# Reading an antibody interface on a 4Fe-4S dicluster protein

The target is a 4Fe-4S dicluster domain-containing protein from Hydrogenophaga; the sequence shown may be one domain of it.

Target sequence: MASPESRKALPVIDPARCTGCGWCVGVCPPRVLSLHAVPDWQKKSHLDDAAGCTGCARCAVRCPFDAIAMRRIPDPPPGC

Starting antibody Fv, heavy chain (H:) and light chain (L:), each numbered sequentially: VH: QVQLQQSDAELVKPGASVKISCKASGYTFTNNNMHWAKQKPEQGLEWIGYIRPGNGNTKYNEKFKGKATLTADKSSSTAYMQLNSLTSEDSAVYFCKRSLYGHWGQGTTLTVSS VL: DIQMTQSPASLSVSVGETVTITCRASENIYYNLAWYQQKQGKSPQLLVYAADNLEDGVPSRFSGSGSGTQYSLKINSLQSEDFGSYYCQHHDFYLSTFGGGTRLEIK

Predicted starting complex, target first:
């Protein structure tokens, strides 16, 4: 079953709001975020390694364009 | 050091319009959203909306659509909020703030008095 | 729209007591909640973000907790500088809503 760490909040990036500025990449201590190319010569932030994320929320708090929200993944219900 | 300097207190008559300014310094103005909030005495805080200064895109709380208009002047690093058709219900302290969790301006008191 | 109900509206306590302030959301907000302190005549100051992360420089006697629709700010060993107003704020990508506030007064 999931460990206590499986309940940590993970960053979810809204691609419509993300500008590709890279601030979140620079503030992420475990370095689990990077910029990924998308169409029209844009880059968007992406969570590369969810297991490596500590849930510290620095990326969300420091996003200048409010493009990142923390989401917690609850344990599955017992009957799943 | 990040500083958001808001314009001085305003005393205006009902039905008028007012434009409150928020001059940013200590960071690149176009690199952050600028949010606005309203605080009436004893009634707490209400979010008004934000503007993305680099392209002028805005999002408003539905309650303030038609009441508030957010603009930005990149050349002066200044955000503006215009309030139209003022009534006594618009009397409040108004704050600008850098991004969702960022620095707050000092507040601008608006008094609408007949 | 998400409604935030904050309680209590006011609280009169003594220095050294432990205080808990609660915000209830009308639907699951998935830890997207911040707590602010506001001294009279000043702008709000961030205390806690993402429900339970303490902002740098905030004393460790402050803590946030909660999940789903219910979140709390706890102040252990209240100090004289802690009196003032407290607000929760829910923020989704497209919406931001504040709680009604809690005025914390010295007894």
């Amino acid at each position: 079953m999931a460990s206590p760490e499986s309940r940590k909040a993970l960053p979810v990036i809204d691609p419509a709001r993300c500008t590709g500025c890279g601030w979140c990449v620079g503030v992420c201590p475990p370095r689990v975020l990077s910029l990924h190319a998308v169409p029209d010569w844009q880059k968007k932030s992406h969570l590369d390694d969810a297991a490596g994320c500590t849930g510290c929320a620095r990326c969300a708090v420091r996003c200048p364009f409010d493009a990142i929200a923390m989401r917690r993944i609850p344990d599955p219900p017992p009957g799943c | 050091q990040v500083q958001l300097q808001q314009s001085d207190a305003e005393l205006v008559k009902p039905g008028a319009s007012v434009k409150i300014s928020c001059k940013a310094s200590g960071y690149t103005f176009t690199n952050n959203n600028m949010h606005w909030a309203k605080q009436k005495p004893e009634q707490g805080l209400e979010w008004i909306g934000y503007i993305r200064p680099g392209n002028g895109n805005t999002k408003y709380n539905e309650k303030f659509k038609g009441k508030a208009t957010l603009t930005a002047d990149k050349s002066s690093s200044t955000a503006y909020m215009q309030l139209n058709s003022l009534t006594s219900e618009d009397s409040a302290v108004y704050f600008c703030k850098r991004s969702l969790y960022g620095h707050w301006g000092q507040g601008t008191t608006l008094t609408v008095s007949s | 729209d998400i409604q935030m109900t904050q309680s209590p509206a006011s609280l009169s306590v003594s220095v050294g007591e432990t205080v808990t302030i609660t915000c209830r959301a009308s639907e699951n907000i998935y830890y997207n909640l911040a707590w602010y302190q506001q001294k009279q005549g000043k702008s709000p100051q961030l205390l806690v973000y993402a429900a339970d992360n303490l902002e740098d420089g905030v004393p460790s006697r402050f803590s946030g907790s909660g999940s789903g629709t219910q979140y709390s700010l706890k102040i252990n060993s209240l100090q004289s500088e802690d009196f003032g107003s407290y607000y929760c704020q829910h923020h989704d990508f497209y919406l931001s809503t504040f709680g009604g506030g809690t005025r914390l007064e010295i007894k």

None of the antibodies described here has been made or tested; structures and binding effects alike are computed predictions.

## Light-chain CDR3 and the strand at I68

The first step combines three light-chain substitutions, L:Y30F + L:N53L + L:F93D. Relative to the parent sequence, they are predicted to make the antibody a poorer binder of the target, so none is kept. In the parent sequence, L:F93 in CDR3 sits against the target's V12, D14, A67, I68 and A69. L:Y30 in CDR1 only grazes M70, R71 and R72, and L:N53 in CDR2 lightly meets G55, C56 and A57. The model cannot place the variant reliably, so its new contacts are unknown. A likely contributor is L:F93D, which puts a small, negatively charged side chain where an aromatic ring met mostly nonpolar residues, and close to the target's own acidic D14. The three changes arrive together, though, so the blame cannot be assigned.

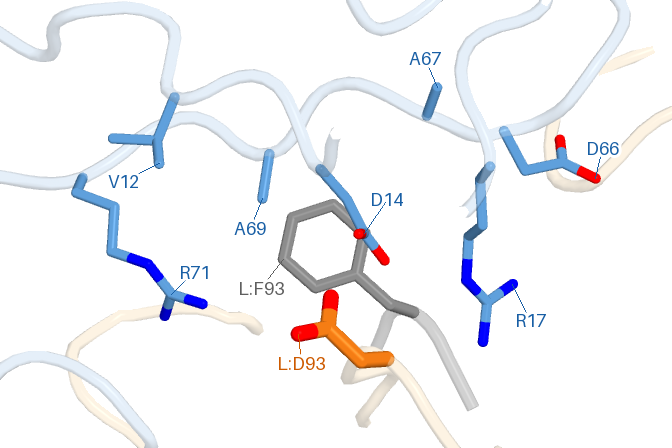
L:F93D, with the old side chain in gray, the new one in orange and target residues including V12, D14, A67 and A69 in blue. Throughout, dashed lines are the polar contacts of just the one model drawn; the description keeps to bonds found in a majority of the models.

## Heavy-chain CDR3 at V61

The next step is a single substitution in heavy-chain CDR3, H:Y101F. Against the parent sequence, this variant is predicted to win on affinity, and F101 is carried forward. Tyrosine and phenylalanine both rest against the target's V61, so the main contact survives the change. What disappears is a hydroxyl group, and a purely nonpolar ring plausibly suits a valine neighbor better. The new model also brings H:K59 near the target's R17, two positive charges that should repel, so that detail does not account for the gain.

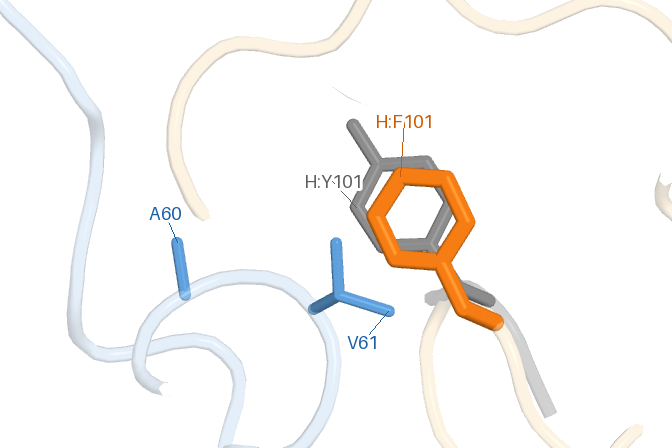
H:Y101F, shown with the target's A60 and V61.

## Light-chain position 49 and the helix at V61

Now L:Y49Q is tried, at a framework position next to CDR2. The predicted effect on binding is detrimental, and Y49 stays. The tyrosine lies against the target's A57 and V61; the glutamine keeps V61 but loses A57. The salt bridge between L:E55 and the target's R62 also disappears from the model. A plausible reading is that a polar, non-aromatic side chain is a poor substitute for a ring on this largely nonpolar patch.

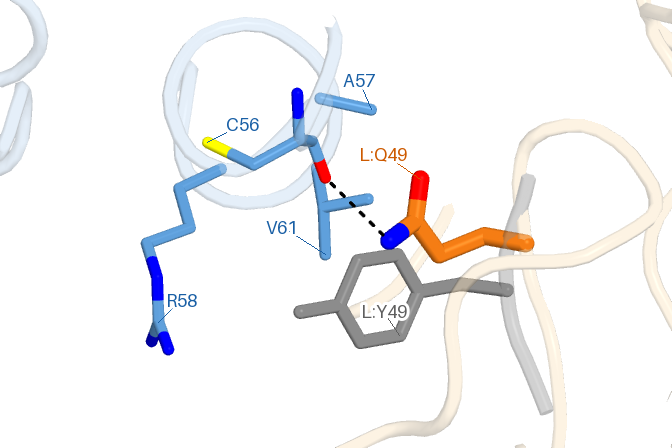
L:Y49Q, shown with the target's C56, A57, R58 and V61.

The following step joins H:F101P + L:Y31F + L:Y49F. By the model's reckoning, this variant is a much weaker binder than the parent sequence, which therefore stands. Before the change, H:F101 covers the target's V61, L:Y49 covers A57 and V61, and L:Y31 in CDR1 has only a slight contact with A9. Afterwards the model gives no dependable placement for the antibody. Proline removes the aromatic ring at H:101 and stiffens the loop, which may matter most, but no variant tests it alone. In particular, this result does not show that phenylalanine is unwelcome at L:49.

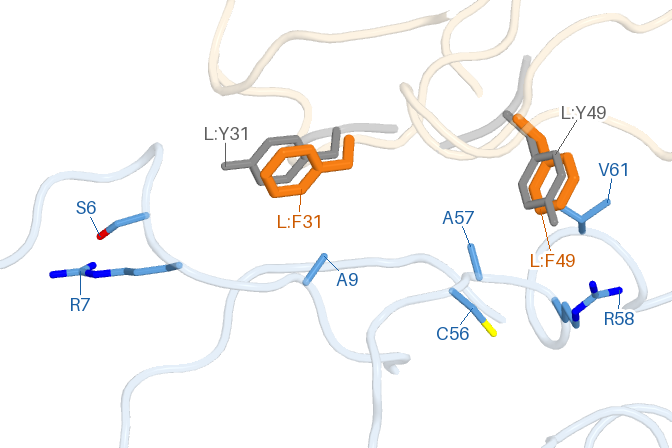
L:Y49F and L:Y31F, shown with target residues including A9, A57, R58 and V61.

## Light-chain loops along the I68–M70 strand

Another three-part step follows: H:N31Q + L:D52L + L:F93M. Relative to the parent sequence, the combination is predicted to make the antibody a far poorer binder of the target, and it is dropped. H:N31 in CDR1 has only a light contact with the target's P64 and F65, and L:D52 in CDR2 has no steady contact at all. L:F93 is the well-packed member of the trio, set against V12, D14, A67, I68 and A69. The variant's placement is again unreliable. Methionine is nonpolar but not aromatic, so losing the ring may be part of the problem, although the other two substitutions cannot be excluded.

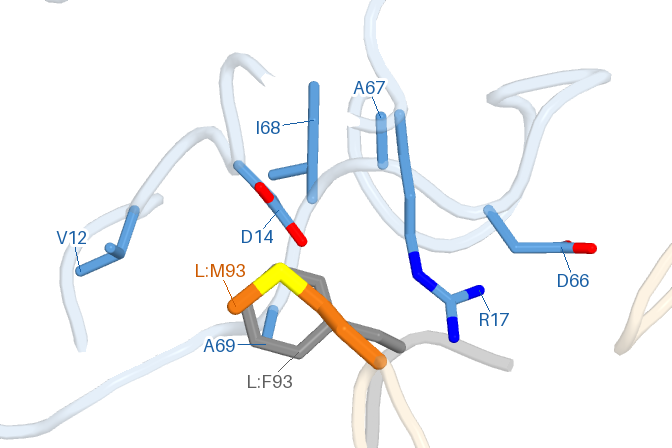
L:F93M, shown with target residues including V12, D14, A67, I68 and A69.

L:N32Y, in light-chain CDR1, is tested alone. Against the parent sequence, the variant is predicted to lose heavily on affinity, so N32 remains. The asparagine side chain hydrogen-bonds to the backbone of the target's M70 and also rests against that residue. With tyrosine the model finds no trustworthy placement, so the fate of those contacts cannot be read directly. The probable difficulty is size: a bulky ring replaces a compact side chain that sits close to the strand.

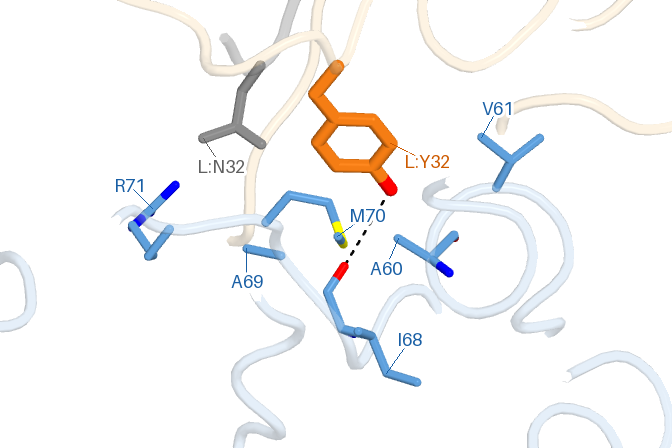
L:N32Y, shown with target residues including V61, I68, A69 and M70.

## Heavy-chain CDR2 at the edge of the interface

The substitution here is H:N57D, in heavy-chain CDR2. Its predicted effect on binding is favorable, and D57 joins F101 in the parent sequence. Neither the asparagine nor the aspartate makes a steady contact with the target. The change does add a negative charge, but no target residue lies close enough to pair with it. The contacts therefore leave this gain unexplained.

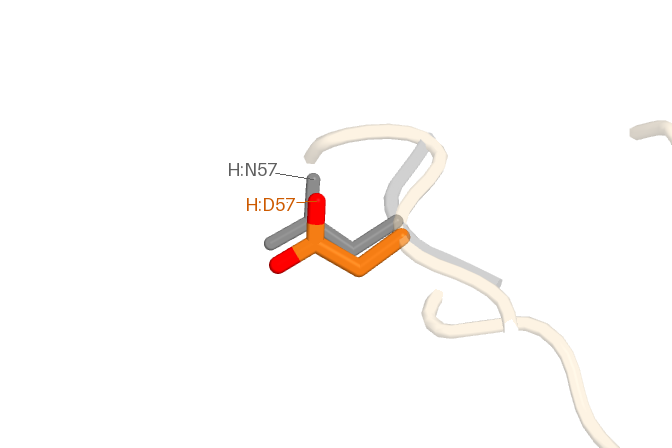
H:N57D, with no target residue close enough to be drawn.

## Light-chain CDR3, larger and charged side chains

Position 93 of the light chain returns with L:F93W. By the model's reckoning, this variant is a weaker binder than the parent sequence, so phenylalanine stays. In the current parent sequence, F93 lies against the target's D14, A67, I68 and A69. Tryptophan keeps D14, I68 and A69, adds V12 and R17, and gives up A67. A count of neighbors would not predict a loss. Perhaps the larger ring system simply fits this space less well, even though it is aromatic.

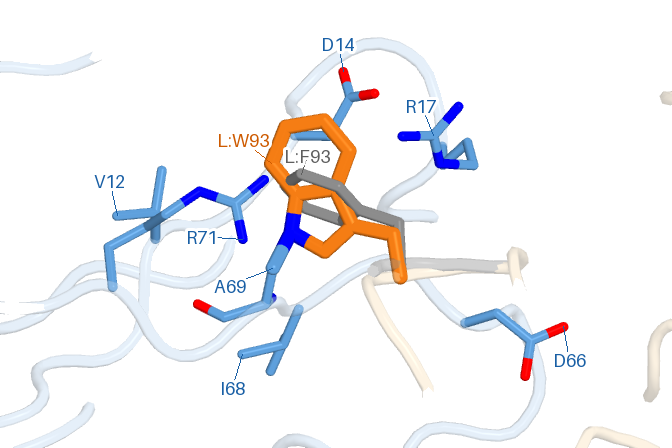
L:F93W, shown with target residues including V12, D14, R17, I68 and A69.

The same position is then changed to arginine, L:F93R. Relative to the parent sequence, the substitution is predicted to make the antibody a poorer binder of the target, and it is not kept. The packing of F93 against D14, A67, I68 and A69 is gone. The arginine instead comes near the target's R71, another positive charge. Repulsion between the two, together with the lost aromatic contact, offers a reasonable explanation.

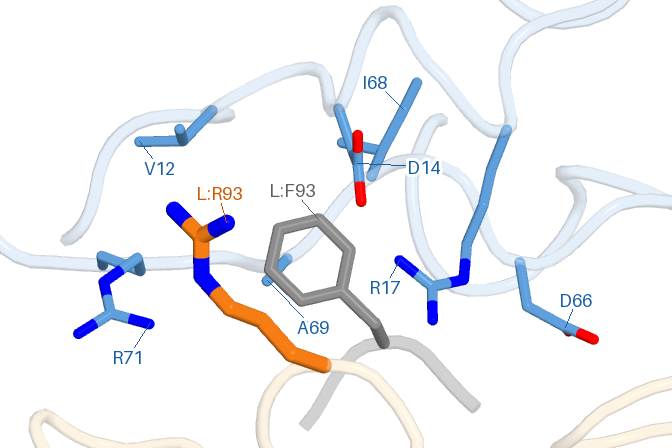
L:F93R, shown with target residues including D14, I68, A69 and R71.

## Light-chain CDR2 and the helix from R58 to R62

L:E55Q changes a CDR2 residue that faces the target's helix. Against the parent sequence, the variant is predicted to lose on affinity, and E55 is retained. The glutamate forms a salt bridge with the target's R62, while the glutamine makes no steady contact. The two side chains are nearly the same size, so the missing negative charge is the likely cause.

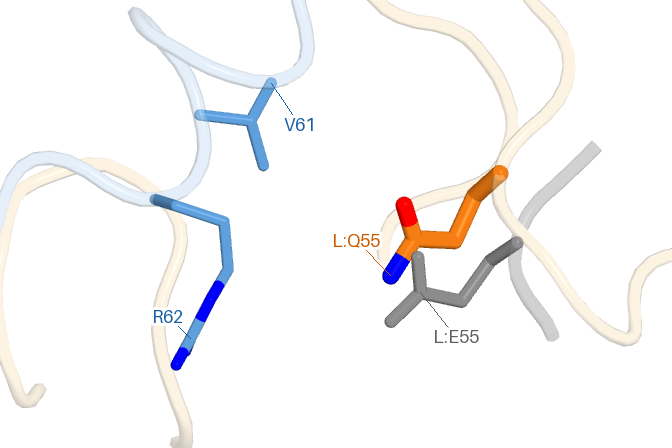
L:E55Q, shown with the target's V61 and R62.

Next to it, L:Y49L replaces the framework tyrosine with a nonpolar, non-aromatic residue. The predicted effect on binding is detrimental, and Y49 is kept. The tyrosine now lies against the target's R58 and V61; leucine holds V61, picks up A57 and leaves R58. Nearby, L:N53 loses a hydrogen bond to the backbone of the target's C56. Since leucine is nonpolar, hydrophobicity alone seems not to be enough here, and the ring itself probably contributes.

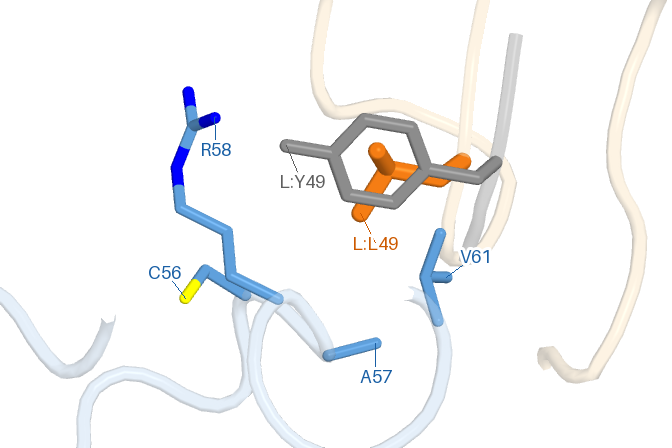
L:Y49L, shown with the target's C56, A57, R58 and V61.

## Light-chain positions facing target arginines

L:F93K places another positive charge in light-chain CDR3. By the model's reckoning, this variant is a much weaker binder than the parent sequence, which is left unchanged. The phenylalanine's contacts with the target's D14, A67, I68 and A69 have no reliable counterpart, because the model cannot settle the variant's placement. A charged, flexible chain is a plausible misfit on a mostly nonpolar patch with the target's arginines close by.

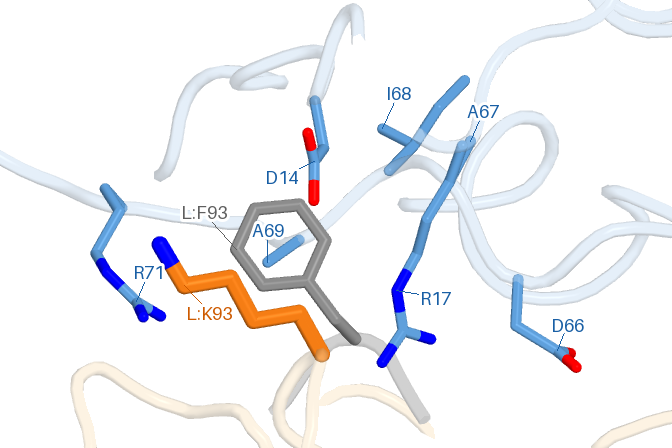
L:F93K, shown with target residues including D14, A67, I68, A69 and R71.

The next step combines L:Y30V + L:Y49L + L:D52E. Relative to the parent sequence, the trio is predicted to make the antibody a poorer binder of the target, and it is set aside. L:Y30 rests against the target's R72, and valine keeps that contact while adding A9. L:D52 touches nothing steadily, whereas glutamate forms a salt bridge with R7. At L:49, leucine keeps V61 but loses R58. The new salt bridge evidently does not make up for whatever is lost. L:Y49L is already unfavorable alone, so it may well drive the result, but the shares of the other two stay unknown.

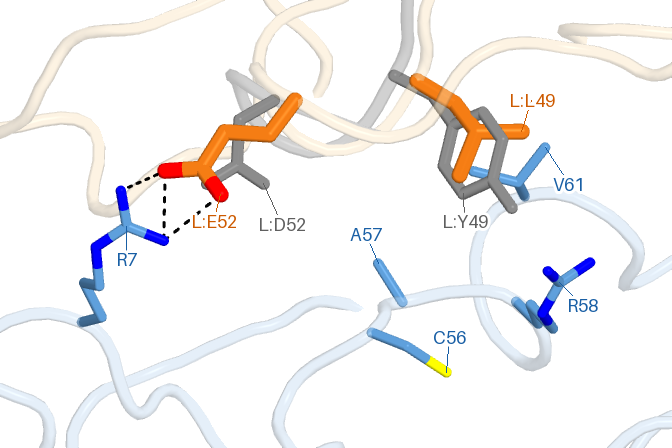
L:Y49L and L:D52E, shown with target residues including R7, A57, R58 and V61.

## Both chains around P64, R62 and M70

Three substitutions now span both chains: H:N32F + H:L100G + L:N32T. Against the parent sequence, this variant is predicted to win on affinity, and all three are carried forward. H:F32 in CDR1 keeps the contact with the target's P64, now through an aromatic ring. In CDR3, the backbone at H:100 switches its hydrogen bond from D66 to R62. H:S99 gives up a hydrogen bond to the backbone of P64 and gains one to D66, while H:F101 moves from V61 to W23 and R62. L:T32 loses the hydrogen bond to M70's backbone but sits against V61 and M70, and L:N53 loses its bond to C56. A better nonpolar match at P64 is one possible reason, but the whole interface shifts and no single substitution can claim the gain.

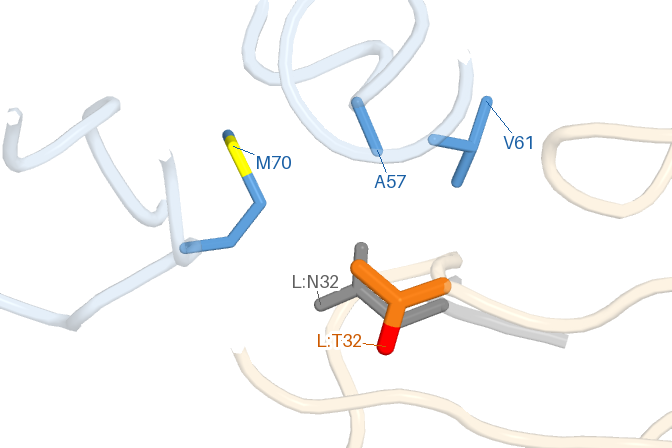
L:N32T, with the old binder laid onto the new pose, shown with the target's A57, V61 and M70.

On this new parent sequence, L:F93R is tried again. The predicted effect on binding is strongly detrimental, and F93 stays. The phenylalanine still lies against the target's D14, A67, I68 and A69, and this time the arginine variant has no reliable placement. Losing an aromatic ring from a mostly nonpolar site remains the simplest explanation, and it agrees with the earlier arginine result.

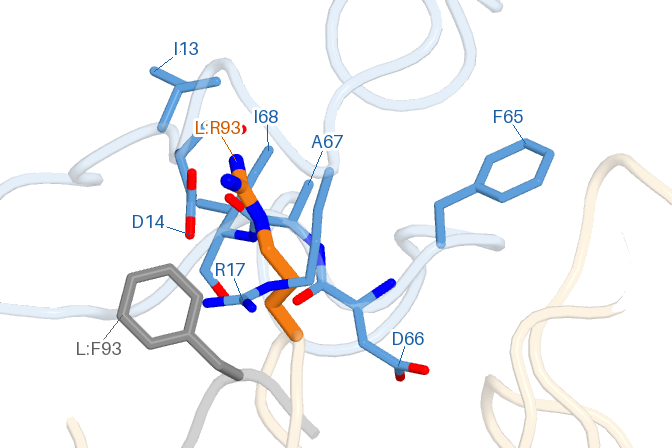
L:F93R, with the variant laid onto the earlier design's pose, shown with target residues including D14, F65, A67 and I68.

## Heavy-chain CDR2 at F65, and light-chain CDR1

H:R52Y changes a CDR2 residue that lies against the target's F65. By the model's reckoning, the variant is a much weaker binder than the parent sequence, so R52 is kept. Tyrosine leaves F65 and settles against R17. Other contacts go too: H:N33 loses its backbone-to-backbone hydrogen bond with P64 and its packing on F65, and the backbone of H:G100 no longer bonds to R62. Arginine can pair its positive charge with an aromatic face, which tyrosine cannot do, and that may be what F65 misses.

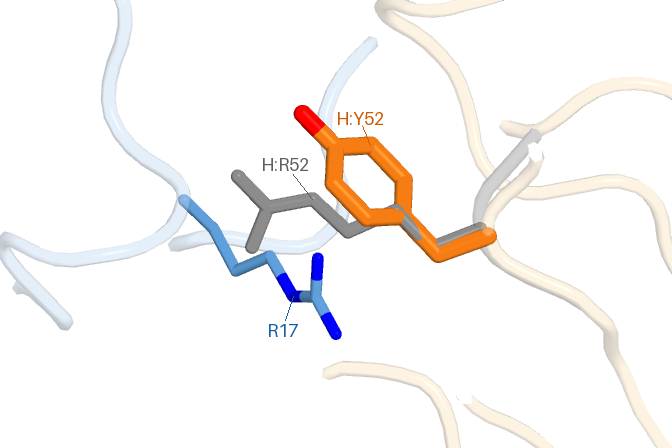
H:R52Y, with the old binder laid onto the new pose, shown with the target's R17.

In light-chain CDR1, the substitution is L:Y31W. Relative to the parent sequence, it is predicted to make the antibody a poorer binder of the target, and Y31 remains. Tyrosine and tryptophan make the same faint contacts with the target's G55, C56 and A57. Tryptophan is larger, but nothing in the contacts explains the loss.

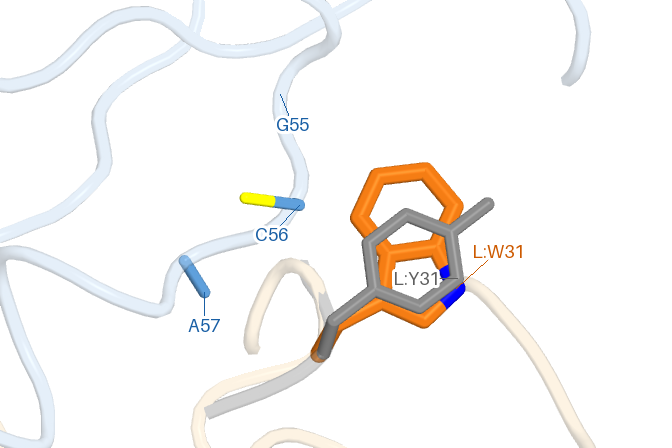
L:Y31W, shown with the target's G55, C56 and A57.

H:R52K returns to heavy-chain CDR2 and keeps the positive charge. Against the parent sequence, the variant is predicted to lose heavily on affinity, and the arginine stays. Its firm contact with the target's F65 becomes a loose brush with A16, R17 and F65. In the light chain, L:H91 no longer meets V61, and L:Y94 no longer meets D66. Charge alone therefore seems insufficient; arginine's broader, flat end group probably covers the phenylalanine better than lysine's small one.

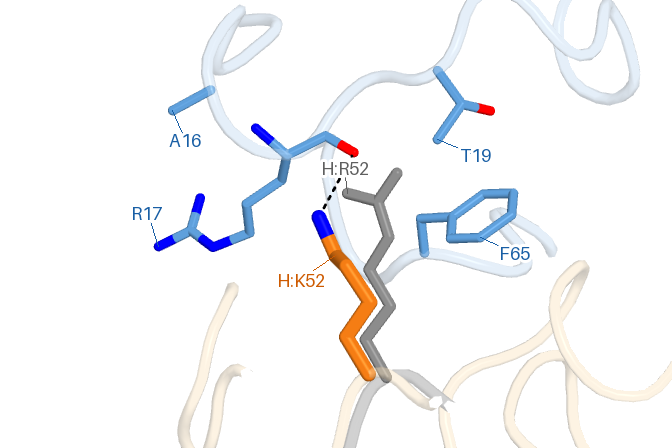
H:R52K, shown with the target's A16, R17, T19 and F65.

## The resulting antibody

The best design overall carries H:N32F, H:N57D, H:L100G, H:Y101F and L:N32T. It is predicted to bind far better than the starting antibody, and its modelled interface earns moderate confidence.

Final sequence: VH: QVQLQQSDAELVKPGASVKISCKASGYTFTNFNMHWAKQKPEQGLEWIGYIRPGNGDTKYNEKFKGKATLTADKSSSTAYMQLNSLTSEDSAVYFCKRSGFGHWGQGTTLTVSS VL: DIQMTQSPASLSVSVGETVTITCRASENIYYTLAWYQQKQGKSPQLLVYAADNLEDGVPSRFSGSGSGTQYSLKINSLQSEDFGSYYCQHHDFYLSTFGGGTRLEIK

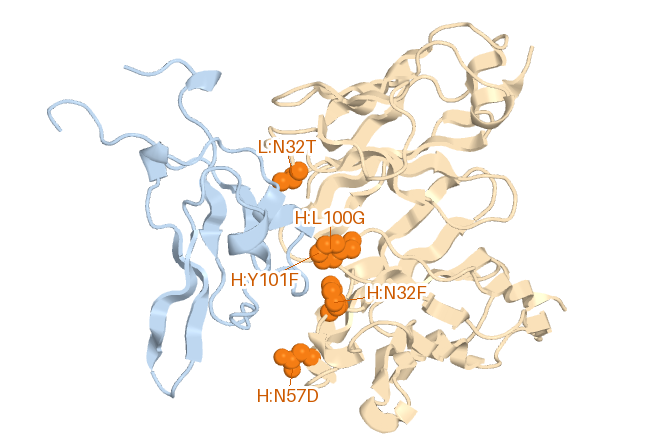
The whole final complex, with the target in pale blue, the binder in pale orange and the side chains that differ from the start as orange spheres.

## What this target wants from a binder

The predictions favor an aromatic, uncharged residue of phenylalanine's size at L:93, facing the target's D14, A67, I68 and A69. Tryptophan, arginine and lysine all lose there on their own; aspartate and methionine appear only in losing combinations. At L:49, beside the helix, they favor tyrosine over glutamine or leucine, with phenylalanine untested alone.

The target's arginines call for acidic partners. L:E55 meets R62, and replacing it with neutral glutamine costs predicted affinity. L:D92 forms a salt bridge with R71, but it is never varied, so its value is inferred only from the contact. Added positive charge near R71 is best avoided.

On the heavy chain, H:52 should be arginine against F65, since neither lysine nor tyrosine replaces it. H:101 favors phenylalanine over tyrosine, and in the final model it rests against W23 and R62. Around it, H:N33, H:H35 and H:S99 hydrogen-bond to the loop from C63 to D66; they are also untested, but there is good reason to leave them alone.

Other lessons are less certain. L:32 seems to need a compact side chain near M70: tyrosine fails alone, while threonine succeeds only alongside H:N32F and H:L100G, whose separate effects are unknown. Aspartate at H:57 is favored without a visible reason, and tryptophan at L:31 is disfavored just as obscurely. Overall, the predictions favor keeping the well-fitted aromatic and charged contacts, and not expecting a new peripheral salt bridge to repay the loss of one.